A binder for the response regulatory domain of RpfG, a cyclic di-GMP phosphodiesterase from Xanthomonas campestris pv. campestris, faces a chemically mixed site. Methionines and other nonpolar side chains lie among polar and charged groups, several of them basic, so covering the surface means displacing water from both kinds of residue.

Target sequence: NIVIVDDQMSARTMLRHVIEDIAPELKVYDFGDPLDALSWCEAGRVDLLLLDYRMPGMDGLEFARRLRRLPSHRDIPIILITIVGDEPIRQAALEAGVIDFLVKPIRPRELRARCSNLL

Starting minibinder, 63 residues: SEEEDEKEFKYLQRVGIILIKKAKKAGMKKKDIIRLVINLIRNFFPEDKKEEAFKFFLKIIDQ

Predicted starting complex, target first:
């Protein structure tokens, strides 16, 4: 199961299509609301999380910290999606268990490469 | 390379068409579809391709 958390529909659509192209046998779940996503992740199995940093209500750093509090979710690969200028949060994100970063604008070939290495 | 960039640009265009078609089926108004396209372009298209992408998607929206 692959989970996408991003408040923008256009981002969710593109990310889903890229992932489905490389792993058509895996189920993709996308969420616009980080609270809905967190509840789903607490109850389900997650093999890879694509997580937007800048979201209203709960940013991606807080999301990662809450997810990592669950013992069954300590090893889930998390890729954090950022924009230019978000570099200062990278140390905190690594400490929260984020393993990789993608900077917008996201190139499909870069997304494919990073996800393929983790799947 | 220029060949890989062009293939990627065409890929992004194809997914953008899918997004526009889904938005139309959901009954979304033209102004809101344009907003989705602007967000798509900001998130995935390089600066030097943004104007070309916008013109392309406007044609698709008007179909």
């Amino acid at each position: 199961n692959i989970v996408i958390v991003d408040d923008q529909m256009s981002a969710r659509t593109m990310l889903r299509h890229v992932i489905e192209d490389i792993a058509p046998e895996l189920k993709v779940y996308d969420f616009g609301d980080p609270l809905d996503a967190l509840s789903w992740c607490e109850a389900g199995r997650v093999d890879l999380l694509l997580l937007d940093y800048r979201m209203p209500g709960m940013d991606g750093l807080e999301f990662a910290r809450r997810l990592r509090r669950l013992p069954s979710h300590r090893d889930i690969p998390i890729i954090l999606i950022t924009i230019v200028g978000d570099e200062p949060i990278r140390q905190a994100a690594l400490e929260a268990g984020v393993i990789d970063f993608l900077v917008k604008p996201i190139r499909p070939r870069e997304l494919r490469a990073r996800c393929s290495n983790l799947l | 390379s220029e060949e890989e960039d062009e293939k990627e640009f065409k890929y992004l265009q194809r997914v953008g068409i899918i997004l526009i078609k889904k938005a139309k089926k959901a009954g979304m108004k033209k102004k809101d579809i344009i907003r989705l396209v602007i967000n798509l372009i900001r998130n995935f298209f390089p600066e030097d391709k943004k104007e070309e992408a916008f013109k392309f998607f406007l044609k698709i929206i008007d179909q």

All structures and effects on binding described here come from computational prediction, not from measurement.

In the starting design, binder helix 1 lays Y11, L12, V15, I18 and L19 along the target helix that carries M9, M14 and H17, while binder D5 and E8 form salt bridges with target R109. Binder helix 2 adds L36, L40, N43 and F44. Each step mutates the best design so far, called the parent, and is judged against it.

Step 1, E4F+L36M+F44L, is computed to be strongly unfavorable. In the parent, F44 on helix 2 rests against target A11, M14, L15 and I106, L36 covers target M9, and E4 only grazes target R109. The variant cannot be placed reliably on the target. Loss of the aromatic ring is a plausible cause, although it is not tested alone.

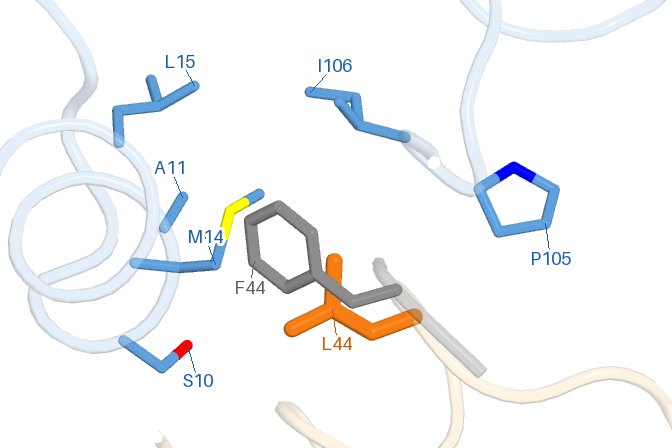
F44L near target A11, M14, L15 and I106, with the old side chain gray, the new one orange and target residues blue. These views use one predicted model apiece and draw its polar contacts as dashes; the description keeps to bonds found in a majority of the models.

Step 2 introduces Y11W+M28K and is also computed to be strongly unfavorable. On helix 1, tryptophan keeps the tyrosine's hydrogen bond to target D21 and adds packing against target H17 and R112, while loop residue K28 brushes target M9. Elsewhere, binder L12 loses target M14 and binder N43 loses its hydrogen bond to target K104. Neither mutation can be blamed individually.

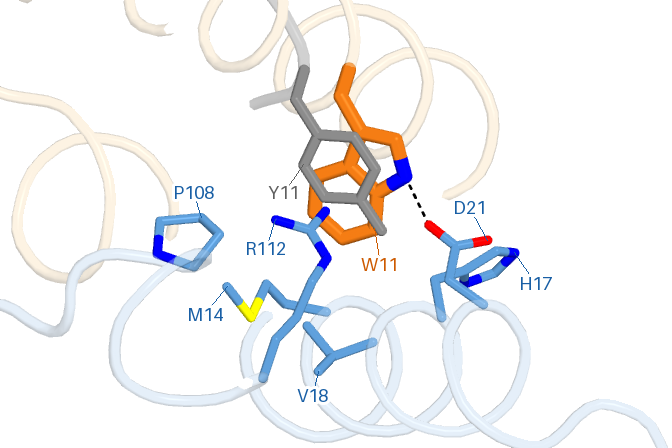
Y11W beside target H17, V18, D21, P108 and R112.

For E4D+L19N+F45Y, in step 3, the computed effect is markedly unfavorable. N19 on helix 1 still meets target S10 and T13, but both it and binder L36 lose target M9, which suggests that an amide is a poor cover for this methionine. D4 gains contact with target R109, and loop position 45 remains peripheral.

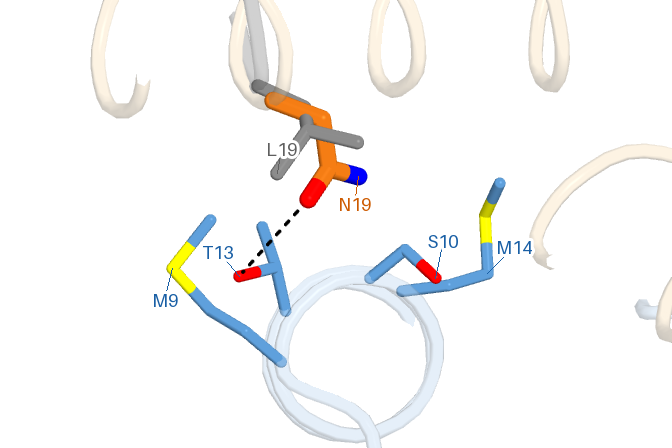
L19N with target M9, S10, T13 and M14.

Step 4, I18S+N39D+N43D, is computed to be favorable and becomes the parent. On helix 2, D43 trades the asparagine's hydrogen bonds to target Q8 and K104 for a salt bridge with K104, keeping the backbone hydrogen bond to target I106. On helix 1, S18 hydrogen-bonds to target H17, where isoleucine only packed. D39 stays marginal. Better polar pairing may explain the gain, but the mutations share the credit.

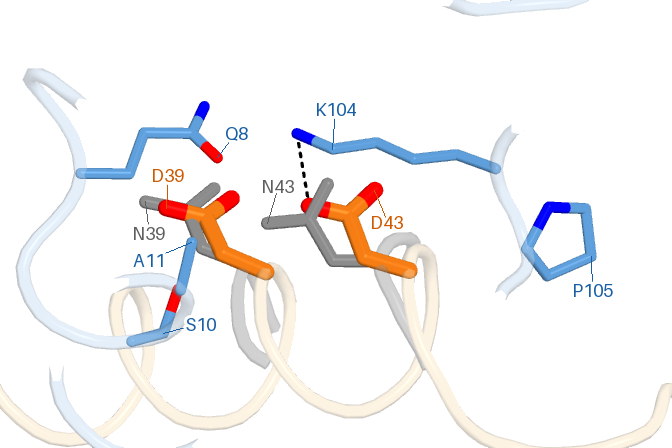
N43D and N39D near target Q8, S10 and K104.

The conservative pair L19I+L40I of step 5 is computed to be unfavorable. I19 keeps target T13 but exchanges M9 and S10 for M14. I40 also reaches target M14, while binder Y11 and L12 lose it. As in step 3, position 19 leaves target M9, so the shape of leucine may matter as well as its nonpolar character.

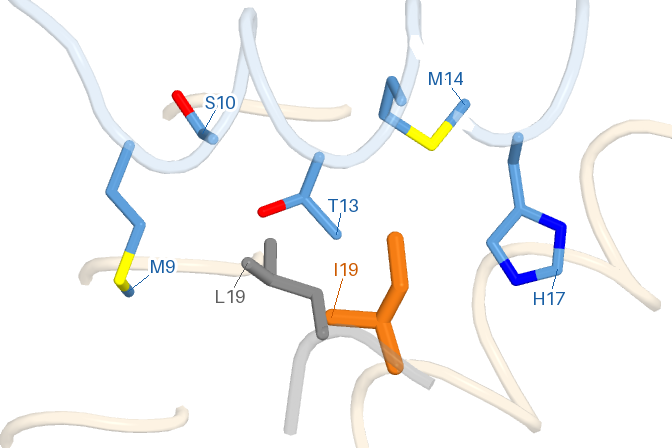
L19I among target M9, S10, T13, M14 and H17.

Step 6 combines Y11D+M28L+F44L, with a strongly unfavorable computed result. No reliable complex emerges. The parent's Y11 spans target M14, V18, P108 and R112 and hydrogen-bonds to target D21. Aspartate would probably forfeit that packing and bring like charges together, and the F44 ring is removed at the same time.

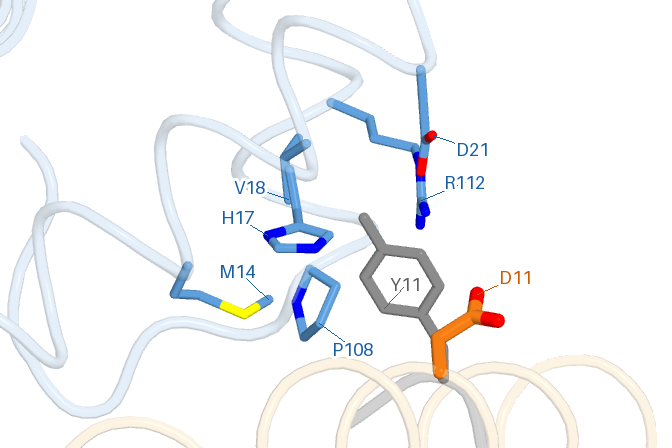
Y11D, laid onto the parent's pose, with target M14, V18, D21 and P108.

In step 7, E4I+E8D+D43P is computed to be highly unfavorable, and the binding mode is again uncertain. In the parent, E4 and E8 form salt bridges with target R109, and D43 engages target K104 and I106. Proline has neither a charge nor a backbone NH and tends to distort helices, making it a reasonable suspect.

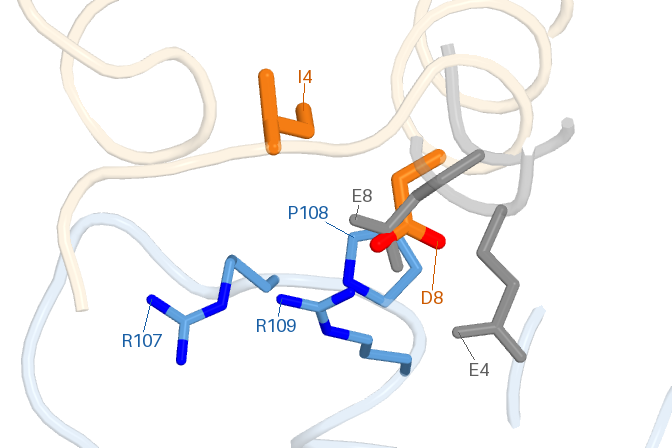
E8D and E4I beside target R107, P108 and R109.

L12S+K31E, step 8, is computed to be favorable, and both mutations are carried forward. S12 on helix 1 largely gives up the leucine's packing against target M14 and P108, and position 31 on helix 2 has no stable target contact before or after. Binder E8 gains a salt bridge with target R112 and binder L40 regains target M14, but contacts at the mutated sites do not explain the improvement.

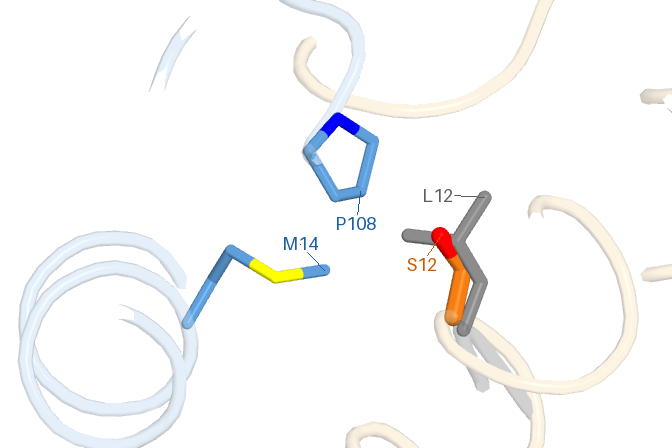
L12S with target M14 and P108.

Step 9 brings Y11L+V15I+D39K, which is computed to be strongly unfavorable. L11 scarcely reaches the target, losing the tyrosine's packing and its hydrogen bonds to target D21 and the H17 backbone. I15 keeps the valine's partners and K39 meets target Q8, while the bond from binder S18 to target H17 disappears. The vacated ring site is the most evident loss.

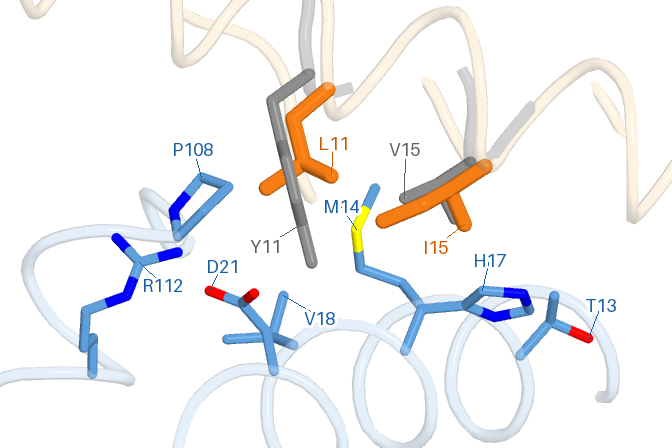
Y11L and V15I near target T13, M14, H17, D21 and P108.

The computed outcome of step 10, Y11F+S18P+K22L, is likewise strongly unfavorable. F11 and L22 still pack against the target, but the helix 1 hydrogen bonds from these three positions to target D21, H17 and T13 are gone. Proline within the helix may also disturb its backbone.

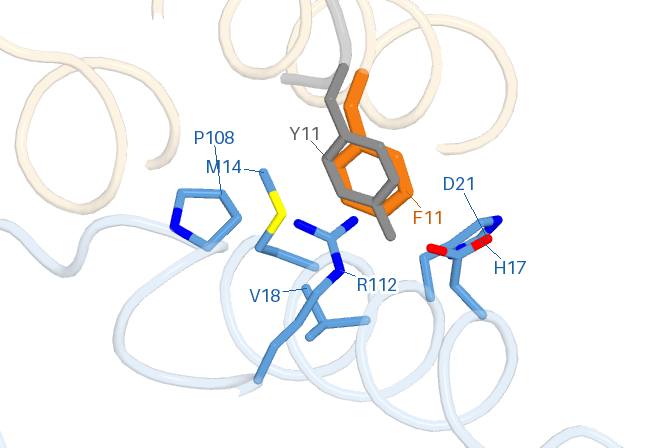
Y11F against target H17, V18, D21 and P108.

Step 11, Y11M+R42I+D43N, is computed to be unfavorable. M11 touches target M14, H17 and P108 but no longer V18 or D21. On helix 2, I42 cannot keep the arginine's hydrogen bond to target Q8, and N43 bonds to Q8 but lacks the salt bridge with target K104. Either the missing ring or the missing ion pair could contribute.

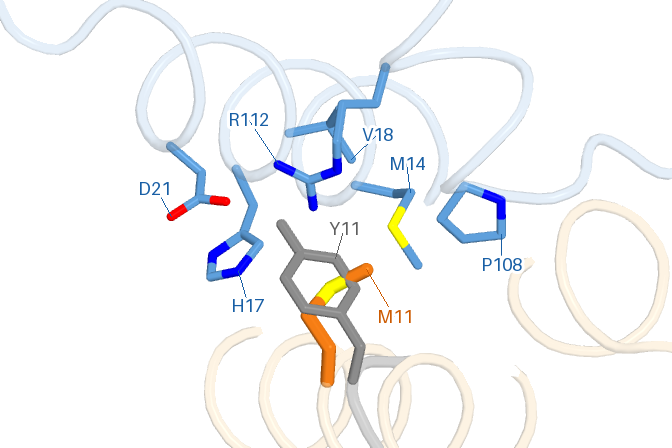
Y11M with target M14, H17, V18, D21 and P108.

With E8W+A23L+L36G, step 12 is computed to be sharply unfavorable. W8 on helix 1 lies against target P108, R109 and R112, but without the glutamate's salt bridge to R112 or hydrogen bond to the R109 backbone. L23 picks up target M9 as binder positions 36 and 22 lose it. The new bulk apparently does not make up for these losses, and glycine may loosen helix 2.

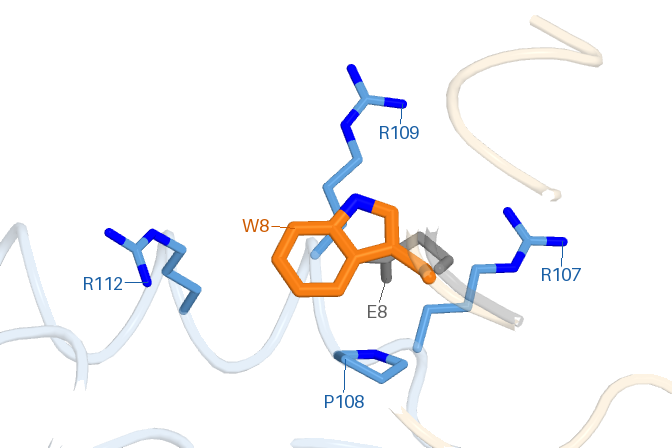
E8W beside target R107, P108, R109 and R112.

Step 13 tests A23M+L36M+D43E, and the change is computed to be strongly unfavorable. E43 retains the salt bridge with target K104, but its longer side chain brings negative charge close to target D6. Binder K7 similarly approaches target R109. M36 still covers target M9 and M23 makes no lasting contact, so charge repulsion is a plausible explanation.

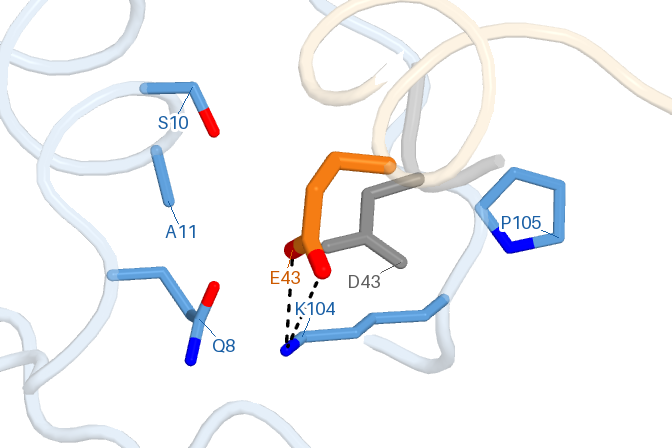
D43E near target Q8, A11 and K104.

L40K+F44Y is computed to be strongly unfavorable in step 14, which yields no dependable model of the complex. In the parent, these helix 2 residues together cover target S10, A11, M14 and I106. Burying a charge and a hydroxyl on this largely nonpolar patch would probably be costly.

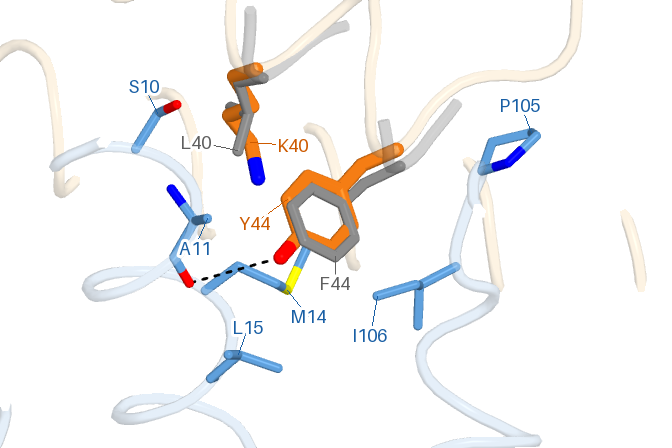
F44Y and L40K with target S10, A11, M14 and I106.

In step 15, V15A+K22R+D43N has a markedly unfavorable computed effect. On helix 1, the smaller A15 loses target T13, and R22 keeps the hydrogen bond to T13 but leaves target M9. N43 again forfeits the salt bridge with target K104. Several modest losses may be adding up.

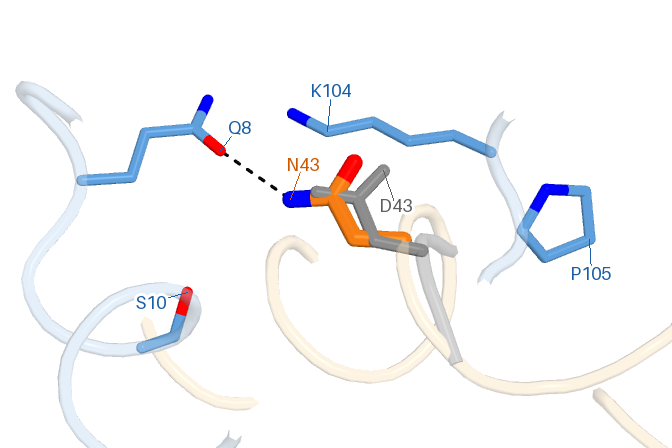
D43N beside target Q8, S10, K104 and P105.

Step 16, Y11A+L40E+F44Y, is computed to be highly unfavorable and gives no trustworthy pose. Alanine removes the ring that lay on target V18 and P108, and glutamate replaces a leucine that covered target M14. Both charges have now fared poorly at position 40, though always alongside F44Y.

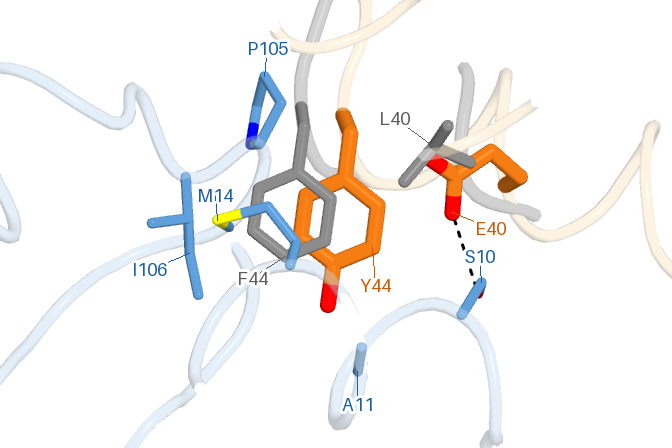
F44Y and L40E near target S10, A11, M14 and I106.

E4G+E8D+S18A, step 17, is computed to be roughly neutral, and the parent is retained. The salt bridges from positions 4 and 8 vanish, as does the hydrogen bond from position 18 to target H17. However, G4 and D8 both hydrogen-bond to target R109, and binder Y11 regains target M14. The lost interactions thus seem replaceable, and E8D looks an unlikely sole cause of the step 7 result.

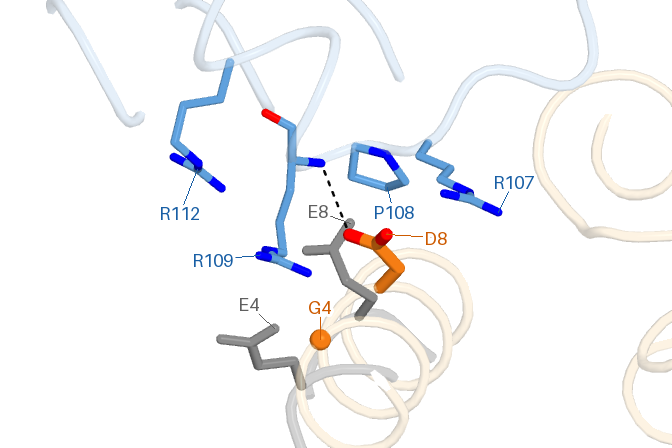
E8D and E4G with target R107, P108, R109 and R112.

Step 18 makes E4D+Y11W+A26Q, which is computed to be favorable and is kept. W11 gives up the tyrosine's hydrogen bonds but spreads across target M14, H17, V18, P108 and R112. D4 trades a salt bridge with target R109 for a backbone hydrogen bond, and Q26 skims target M9. Binder E8 switches its salt bridge from target R112 to R107, and binder F44 reaches target L111. Broader packing may help, but step 2 indicates that the outcome with tryptophan depends on the surrounding sequence.

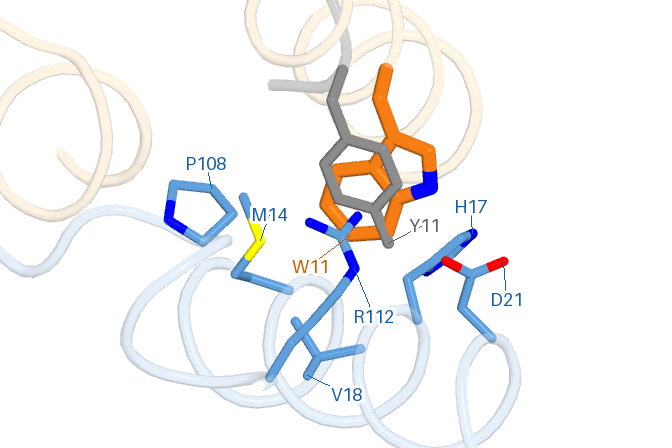
Y11W among target M14, H17, V18, P108 and R112.

Step 19, W11F+A23L+Q26I, is computed to be unfavorable. The smaller F11 ring gains target D21 but loses M14 and R112, and I26 has no stable contact. L23 meets target M9 while binder L36 loses it, and binder K22 no longer bonds to target T13. Reduced ring coverage and crowding near the methionine are both possible causes.

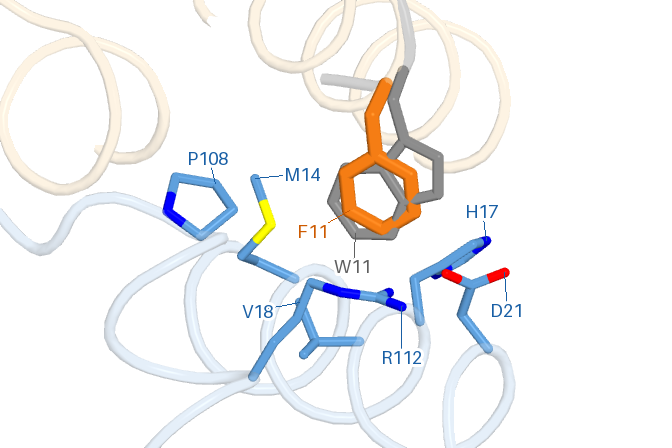
W11F with target M14, H17, V18, D21 and R112.

The best design is the product of step 18, carrying E4D+Y11W+L12S+I18S+A26Q+K31E+N39D+N43D. It is computed to be far more favorable than the start, and its interface is predicted with confidence.

Final sequence: SEEDDEKEFKWSQRVGISLIKKAKKQGMKKEDIIRLVIDLIRDFFPEDKKEEAFKFFLKIIDQ

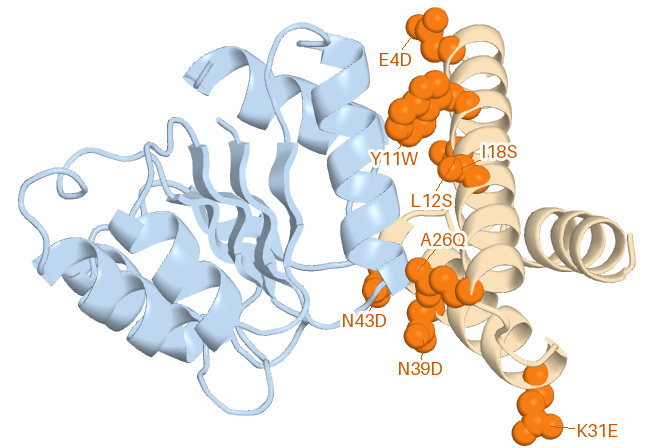
The final complex, with the target pale blue, the binder pale orange and side chains that differ from the start as orange spheres.

The predictions favor a nonpolar center flanked by acidic groups. Binder position 11 suits a large aromatic side chain, tryptophan or tyrosine, against target V18 and P108. Binder V15, L40 and F44 surround target M14, while binder L19, K22 and L36 cover target M9. At one edge, aspartate at binder position 43 pairs with target K104 while its backbone bonds to target I106. At the start of helix 1, binder D5 and E8 face target R107 and R109, with aspartate also tolerated at position 8. Small side chains suffice at binder positions 12 and 18.

The predictions disfavor designs with a nonaromatic residue or phenylalanine at binder position 11, asparagine or isoleucine at 19, a charge at 40, leucine or tyrosine at 44, glutamate at 43, or proline in the contacting helices. Because every step changes several residues, these preferences are inferences from combinations of mutations.